# Tuning a helical minibinder against Mini-ribonuclease 3

The starting design is a 69-residue, three-helix minibinder, modelled against a largely helical surface of Mini-ribonuclease 3 from Bacillota.

Target sequence: MPVQTLAYIGDAVYELFVRQLVLSKHRAKPGRLHSLSIQYAKAVYQAAAALRILDLLTETEKNILLRGRNADPGTIAKNASPQEYRWASGLESLLGYLHLSGEHERLEELLLLIVEEGKDHASGQ

Starting binder: QLSIDEIFEQLFERLLKRVIRKRKRYGGFPEDYEEIAKAVKPVLEWFRERYGDDIELLRKVLEMFKKDQ

Modelled complex:
Amino acid sequence: MPVQTLAYIGDAVYELFVRQLVLSKHRAKPGRLHSLSIQYAKAVYQAAAALRILDLLTETEKNILLRGRNADPGTIAKNASPQEYRWASGLESLLGYLHLSGEHERLEELLLLIVEEGKDHASGQ
Amino acid sequence: QLSIDEIFEQLFERLLKRVIRKRKRYGGFPEDYEEIAKAVKPVLEWFRERYGDDIELLRKVLEMFKKDQ
């Protein structure tokens, strides 16, 4: 499976699951929940999330993410630097890989870490 | 009021549009359209297996996608 096709799958997974998590886990008014879902979907957020979870990945998972990051992006997203777009694509390739592999528990574990660490569990240094 | 099948039909349309827009920014899409649709549909089937019993959640998810467009 080409890493770009994995990224298409991972994009779909991320868009659906992030909205589900915001609605299920966050306690806020509907307008704020929508604003959070938009923030979590931005390439800048996805890139930061990829870097945060990198040390939690198995060797196989890390290699998939890095191959997705290193693939030719073609076009740069309007609101992100080239590096942020590449890391976001790497994250999406990993999520697509986990979905196709049937590793749904691992997939949901990582997505939950991505969303919850961005809200209430800042490590605060 | 939308049935669960209608909710997932609209989710598929909205999600597919988002993935296709990313592909259009790469400059090619006629051959990829069918591949992208084939990639997106199983994701929605998986999402329905997991959350299909929570119709209020699904309506809110669909509303979020509608506001993004």

Helix 1 of the binder runs past the target's Tyr8, Glu15 and Glu92. Helix 2 lays hydrophobic side chains over the target's Ala12, Val13 and Leu16, while helix 3 covers its Arg19, Leu23 and His34. All structures and changes in binding here are computed, and none has been confirmed by measurement.

## 1. L57F

The binder's Leu57 packs against the target's Gln20 and Leu23. The binder bearing L57F is predicted to perform like the running best, so the starting design stays. The ring reaches the same partners, and its extra bulk seems to buy nothing.

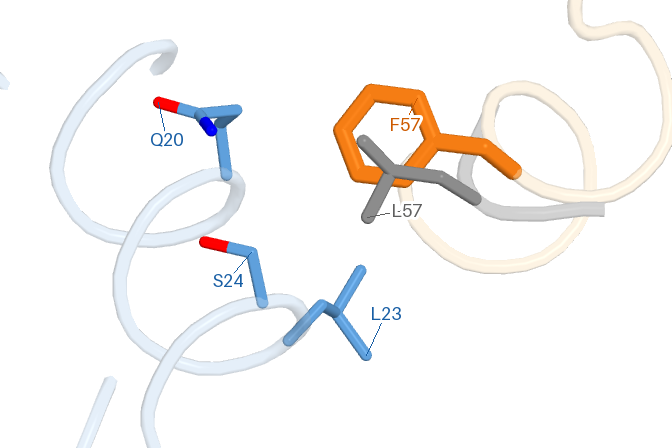
L57F beside the target's Gln20, Leu23 and Ser24, with the old side chain gray, the new one orange and target residues blue. Here and below, any dashes link polar atoms that lie close in one sampled model; the text counts only contacts that most of the models share.

## 2. F65Y

The binder's Phe65 lies on the target's Glu15, Leu16 and Arg19. With F65Y, the modelled complex is likely no different in strength, and the replacement is dropped. Tyrosine hydrogen-bonds to the target's Glu15 but leaves its Leu16, perhaps an even trade.

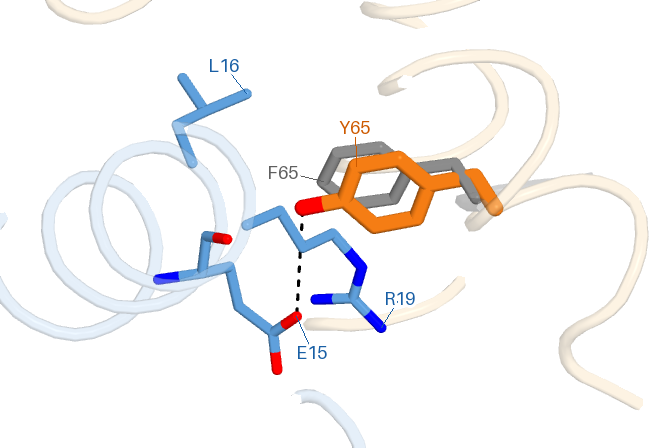
F65Y with the target's Glu15, Leu16 and Arg19.

## 3. L15R/R50M

The binder's Leu15 rests on the target's Ala12 and Leu16, and its Arg50 forms a salt bridge with the target's Glu108. L15R/R50M yields a binder predicted to grip far less firmly, and is discarded.

Arg15 now lies against the target's Glu15 and Leu16, and Met50 against its Phe17. Placing a charge on a hydrophobic patch could be costly, as could losing the salt bridge; this variant cannot separate the two.

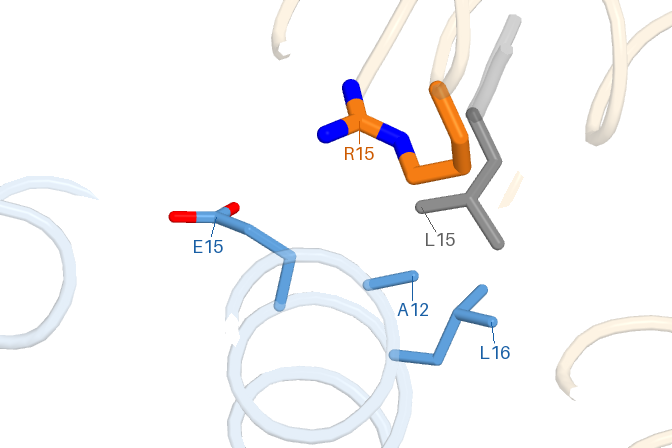
L15R with the target's Ala12, Glu15 and Leu16.

## 4. F47Y/F65E

The binder's Phe47 touches the target's Leu16 and Gln20, and its Phe65 covers the target's Glu15, Leu16 and Arg19. The computed verdict on F47Y/F65E is a large loss, so neither is kept.

Tyr47 retains its partners. Glu65 pairs with the target's Arg19 but sits near the like charge of its Glu15 and leaves its Leu16. Repulsion and lost packing are plausible causes, though the new hydroxyl at 47 may contribute.

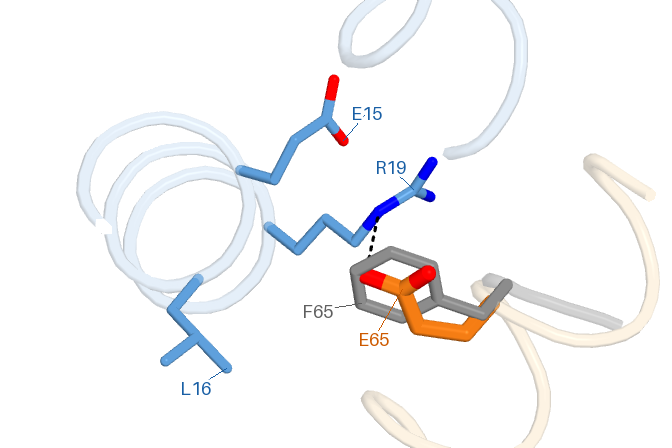
F65E with the target's Glu15, Leu16 and Arg19.

## 5. M64Q

The binder's Met64 packs against the target's Arg19, Leu23, Leu33 and His34. With M64Q, predicted association is favored, and this variant becomes the running best.

Glutamine gives up the target's Leu33 but keeps the other packing, adding a hydrogen bond to its Ser37 and a backbone hydrogen bond with its His34. An amide of about methionine's length probably suits this partly polar site.

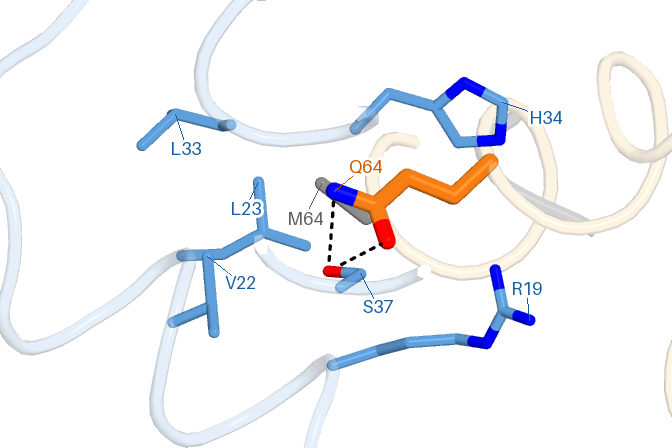
M64Q among the target's Arg19, Leu23, Leu33, His34 and Ser37.

## 6. F65L

The binder's Phe65 still spans the target's Glu15, Leu16 and Arg19. Following F65L, the target is expected to be bound about as well as before, so phenylalanine stays. Leucine holds only the target's Arg19, suggesting that the ring's wider reach is dispensable.

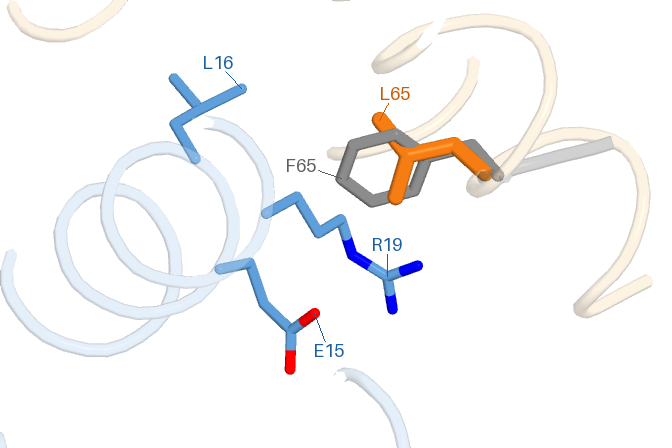
F65L with the target's Glu15, Leu16 and Arg19.

## 7. Y26F

The binder's Tyr26 leans on the target's Tyr85. The Y26F binder performs like the running best in the prediction and is set aside. Phenylalanine only grazes the target's Asp72 and Thr75, so the tyrosine's contact was probably worth little.

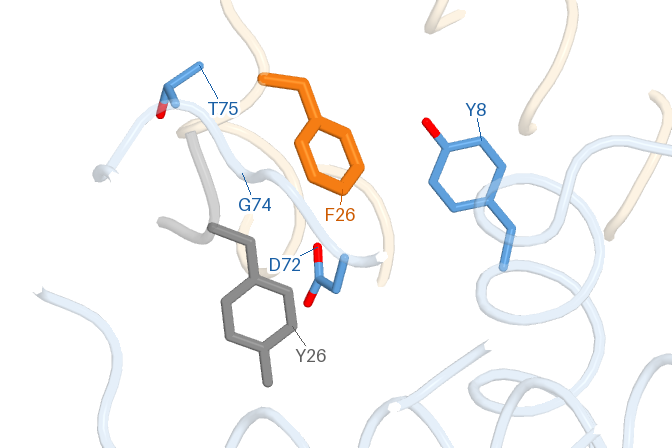
Y26F near the target's Tyr8, Asp72 and Thr75, with the old binder laid onto the new pose.

## 8. R23Q/K60R

The binder's Arg23 packs on the target's Tyr8, and its Lys60 on the target's Leu23. The R23Q/K60R complex is predicted to be about as tight, and the running best stands. Both contacts survive, perhaps because they rely on the side chains' hydrocarbon stems.

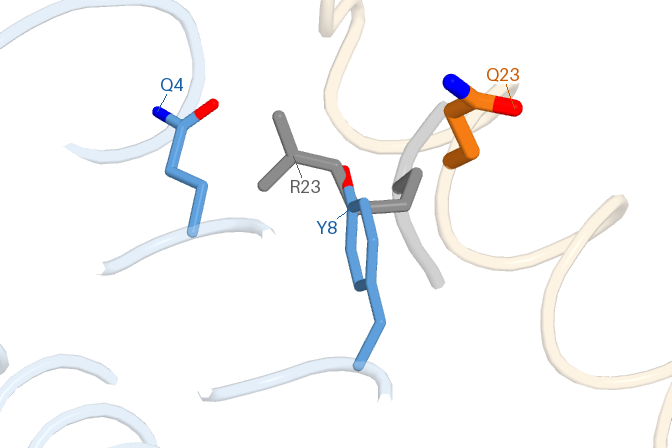
R23Q with the target's Gln4 and Tyr8.

## 9. R50N/D68L

The binder's Arg50 pairs with the target's Glu108, while its Asp68 forms a salt bridge to the target's Arg19 and a hydrogen bond to its His34. R50N/D68L gives a weaker predicted grip and is rejected.

Asn50 finds no lasting partner, Leu68 packs on the target's His34 and Ile38, and the binder's Gln64 loses hold of that histidine. The new packing apparently cannot repay the lost polar contacts, though either replacement could be responsible.

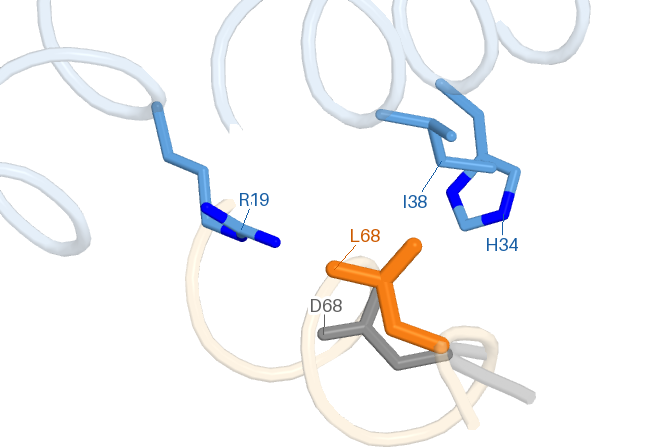
D68L with the target's Arg19, His34 and Ile38.

## 10. K22R/F65M

The binder's Lys22 forms salt bridges with the target's Asp11 and Glu92, and its Phe65 sits on the target's Glu15, Leu16 and Arg19. The computed verdict on K22R/F65M is neutral, and neither carries forward. Arginine preserves the salt bridges, while methionine, like leucine earlier, keeps only the target's Arg19.

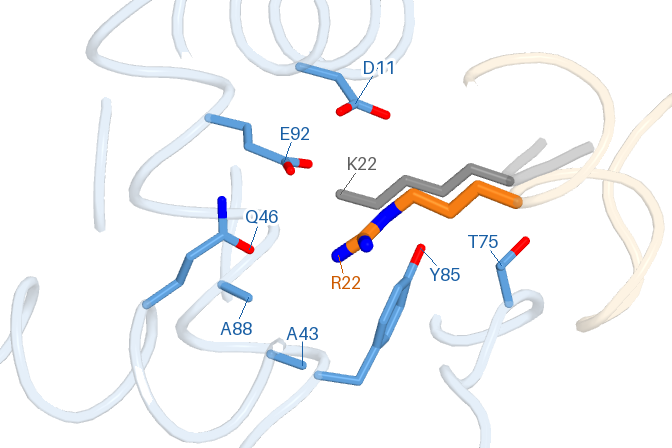
K22R among the target's Asp11, Tyr85 and Glu92.

## 11. V19I/Y26R

The binder's Val19 touches the target's Tyr8, and its Tyr26 the target's Tyr85. For V19I/Y26R, predicted association is favored over the running best, and both replacements are carried forward.

Ile19 settles on the target's Asp11 and Ala12. Arg26 keeps the target's Tyr85, forms a salt bridge with its Glu92, hydrogen-bonds to its Gln46 and Ser89, and makes a backbone hydrogen bond with its Ser81. Nearby, the binder's Lys22 gains a salt bridge to the target's Glu15. A long cation seems well matched to this acidic, polar region, but neither replacement is tested alone.

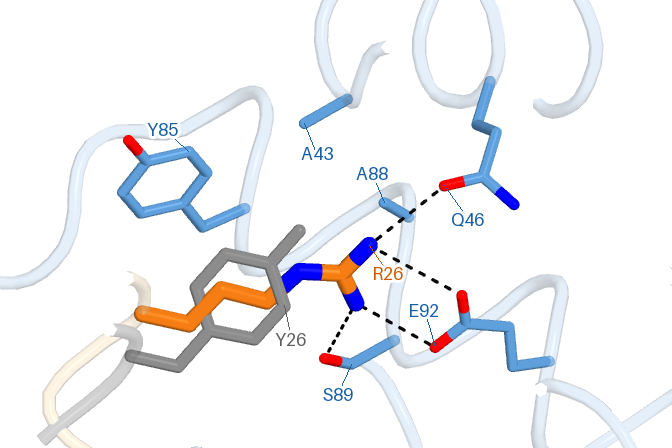
Y26R among the target's Gln46, Tyr85, Ser89 and Glu92, with the old binder laid onto the new pose.

## 12. R50K

The binder's Arg50 is still paired with the target's Glu108. After R50K, predicted binding is about as good, so arginine remains. Lysine keeps the salt bridge and touches the target's Phe17, suggesting that either cation serves.

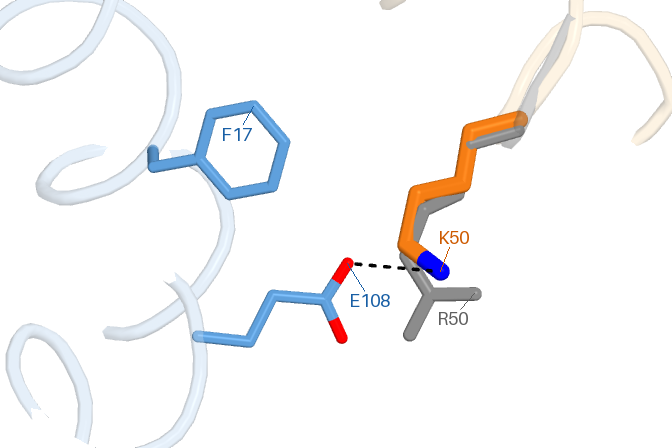
R50K with the target's Phe17 and Glu108.

## 13. I36V

The binder's Ile36 packs against the target's Tyr8. The I36V binder is predicted to match the running best and is not adopted. Valine still reaches the ring, so the extra carbon appears unnecessary.

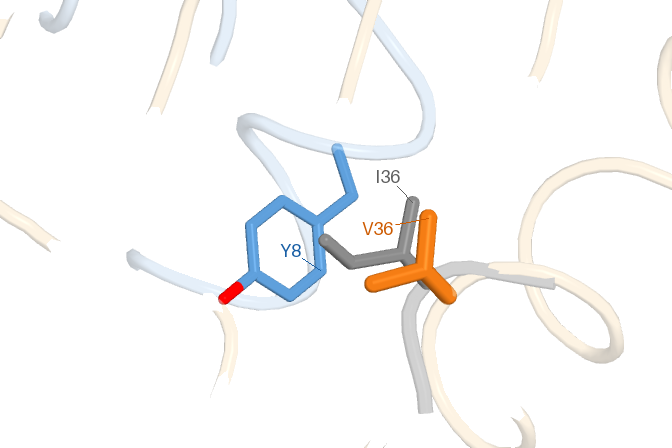
I36V beside the target's Tyr8.

## 14. E35V

The binder's Glu35 hydrogen-bonds to the target's Thr5 and rests on its Tyr8. With E35V, the modelled complex is likely no tighter or looser, and glutamate stays. Valine keeps only the packing, hinting that the hydrogen bond adds little.

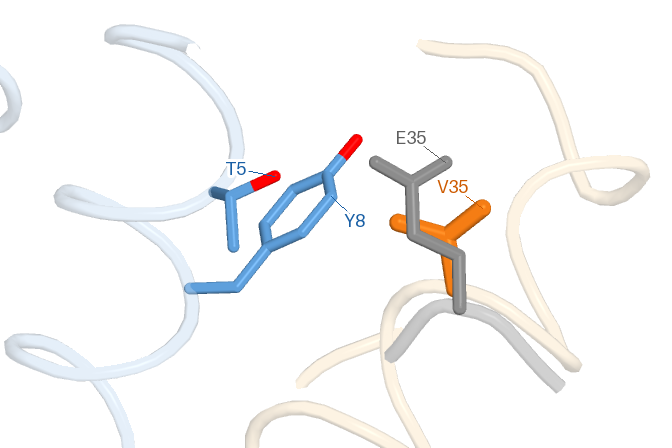
E35V with the target's Thr5 and Tyr8.

## 15. P42I/V61I

The binder's Pro42 just brushes the target's His99, and its Val61 packs on the target's Arg19 and Leu23. P42I/V61I yields a similar predicted grip and is left behind. Ile42 remains marginal, while Ile61 swaps the target's Arg19 for its Gln20, apparently shifting contact without improving it.

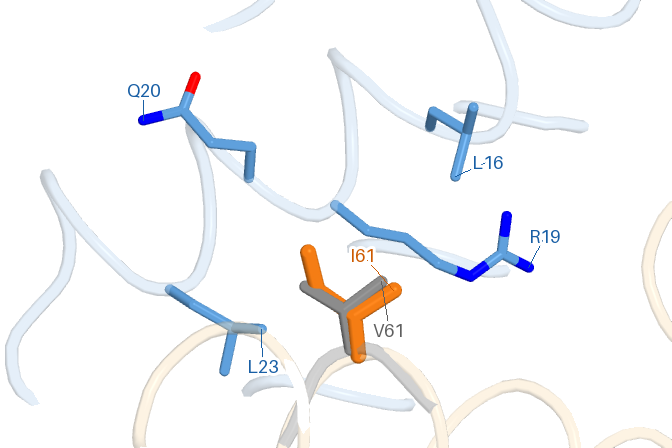
V61I with the target's Leu16, Arg19, Gln20 and Leu23.

## 16. V43W

The binder's Val43 nestles among the target's Ile9, Ala12, Val13 and His99. The computed verdict on V43W is a large loss, and valine stays.

Tryptophan leaves the target's Ile9 and Ala12, reaches its Leu16, His104 and Leu107, and the binder's pose shifts. The ring is probably too large for this site, so its new contacts come at the expense of the overall fit.

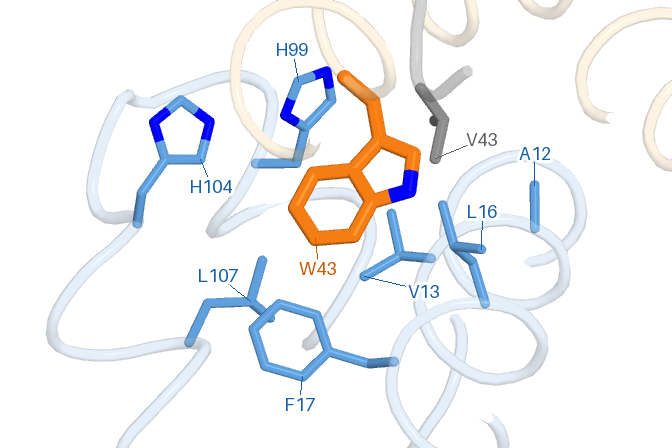
V43W among the target's Ala12, Val13, Leu16, His99, His104 and Leu107.

## 17. R26H/V43K

The binder's Arg26 engages the target's Gln46, Ser81, Tyr85, Ser89 and Glu92, and its Val43 occupies the site by the target's Ala12 and Val13. With R26H/V43K, predicted association is strongly disfavored, and the pair is discarded.

The model cannot place this binder reliably, so there are no contacts to explain the result. Lysine might bury a charge, and histidine is shorter than arginine and mostly neutral, but both explanations are conjecture.

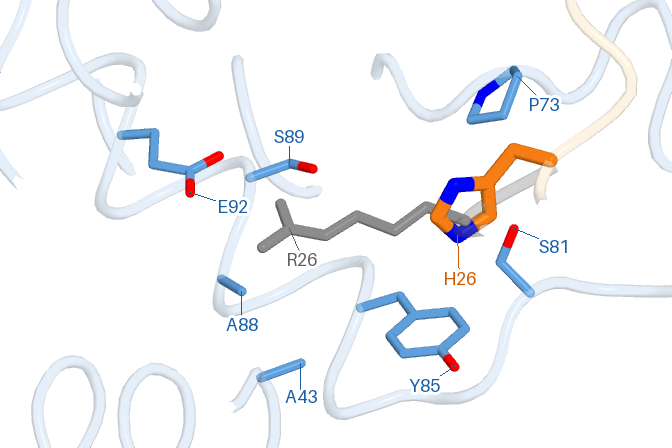
R26H near the target's Ser81, Tyr85, Ser89 and Glu92, with the variant laid onto the earlier design's pose.

## 18. R18E/I19M

The binder's Arg18 pairs with the target's Glu15 while lying near the like charge of its Arg19. The binder's Ile19 packs on the target's Asp11 and Ala12. Following R18E/I19M, the target is expected to be bound about as well, and the running best is unchanged.

Glu18 now faces the target's negative Glu15, while Met19 adds its Tyr8. The effects may cancel, or both may be small.

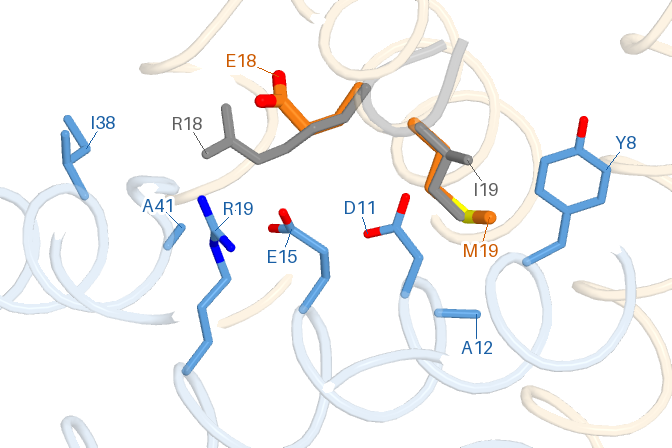
R18E/I19M with the target's Tyr8, Asp11, Ala12, Glu15 and Arg19.

## 19. A39P

The binder's Ala39 makes only glancing contact with the target's Thr5, Tyr8 and Ile9. The A39P binder is predicted to perform like the running best and is not kept. Proline packs on the target's Thr5 and Ile9, but the binder's Glu35 loses its hydrogen bond to that threonine, possibly offsetting the benefit.

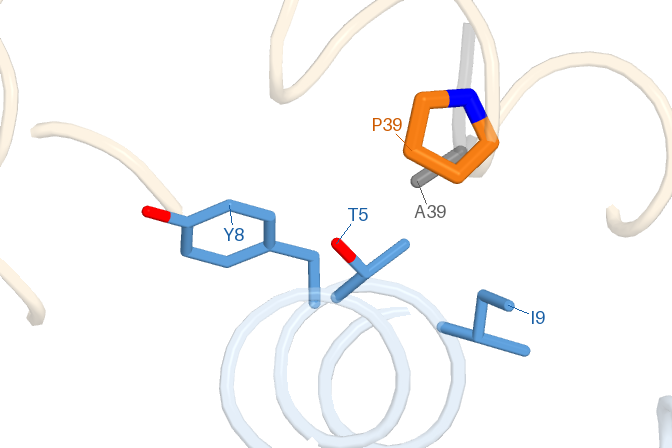
A39P with the target's Thr5, Tyr8 and Ile9.

## What this target wants from a binder

The best design is variant 11, carrying V19I/Y26R/M64Q. It is predicted to bind far better than the start, with a confidently modelled interface.

Final binder: QLSIDEIFEQLFERLLKRIIRKRKRRGGFPEDYEEIAKAVKPVLEWFRERYGDDIELLRKVLEQFKKDQ

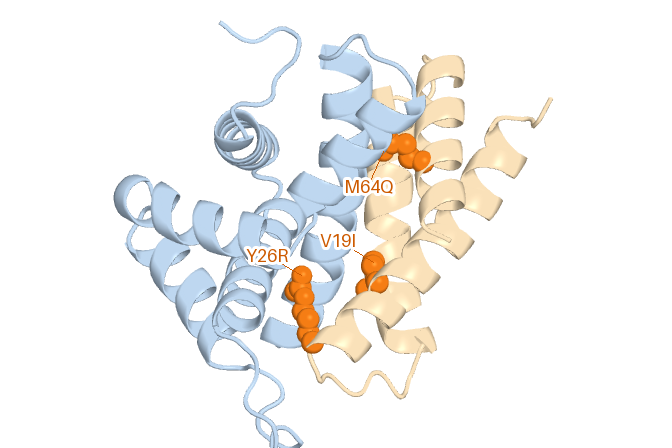
The final complex, with the target pale blue, the binder pale orange and side chains that differ from the start as orange spheres.

The predictions favor a hydrophobic center flanked by matched polar groups. The binder's Leu15, Ile19, Val43, Leu44 and Phe47 cover the stretch around the target's Ala12 and Leu16. Position 43 appears to need a compact nonpolar side chain, and tryptophan there is the clearest thing to avoid. Charges at binder positions 15 and 43 and glutamate at 65 are also suspect, though each was tried only alongside another replacement.

Around that center, the predictions favor long cations at binder positions 22 and 26, facing the acidic region around the target's Glu92, and a cation at 50 for its Glu108. On helix 3, glutamine at 64 is the only replacement shown to improve predicted binding by itself, and the neighboring Asp68 looks worth keeping for the target's Arg19 and His34. Binder positions 35, 36, 39, 57 and 65 tolerate the uncharged alternatives tried, but none of those improves the predicted grip.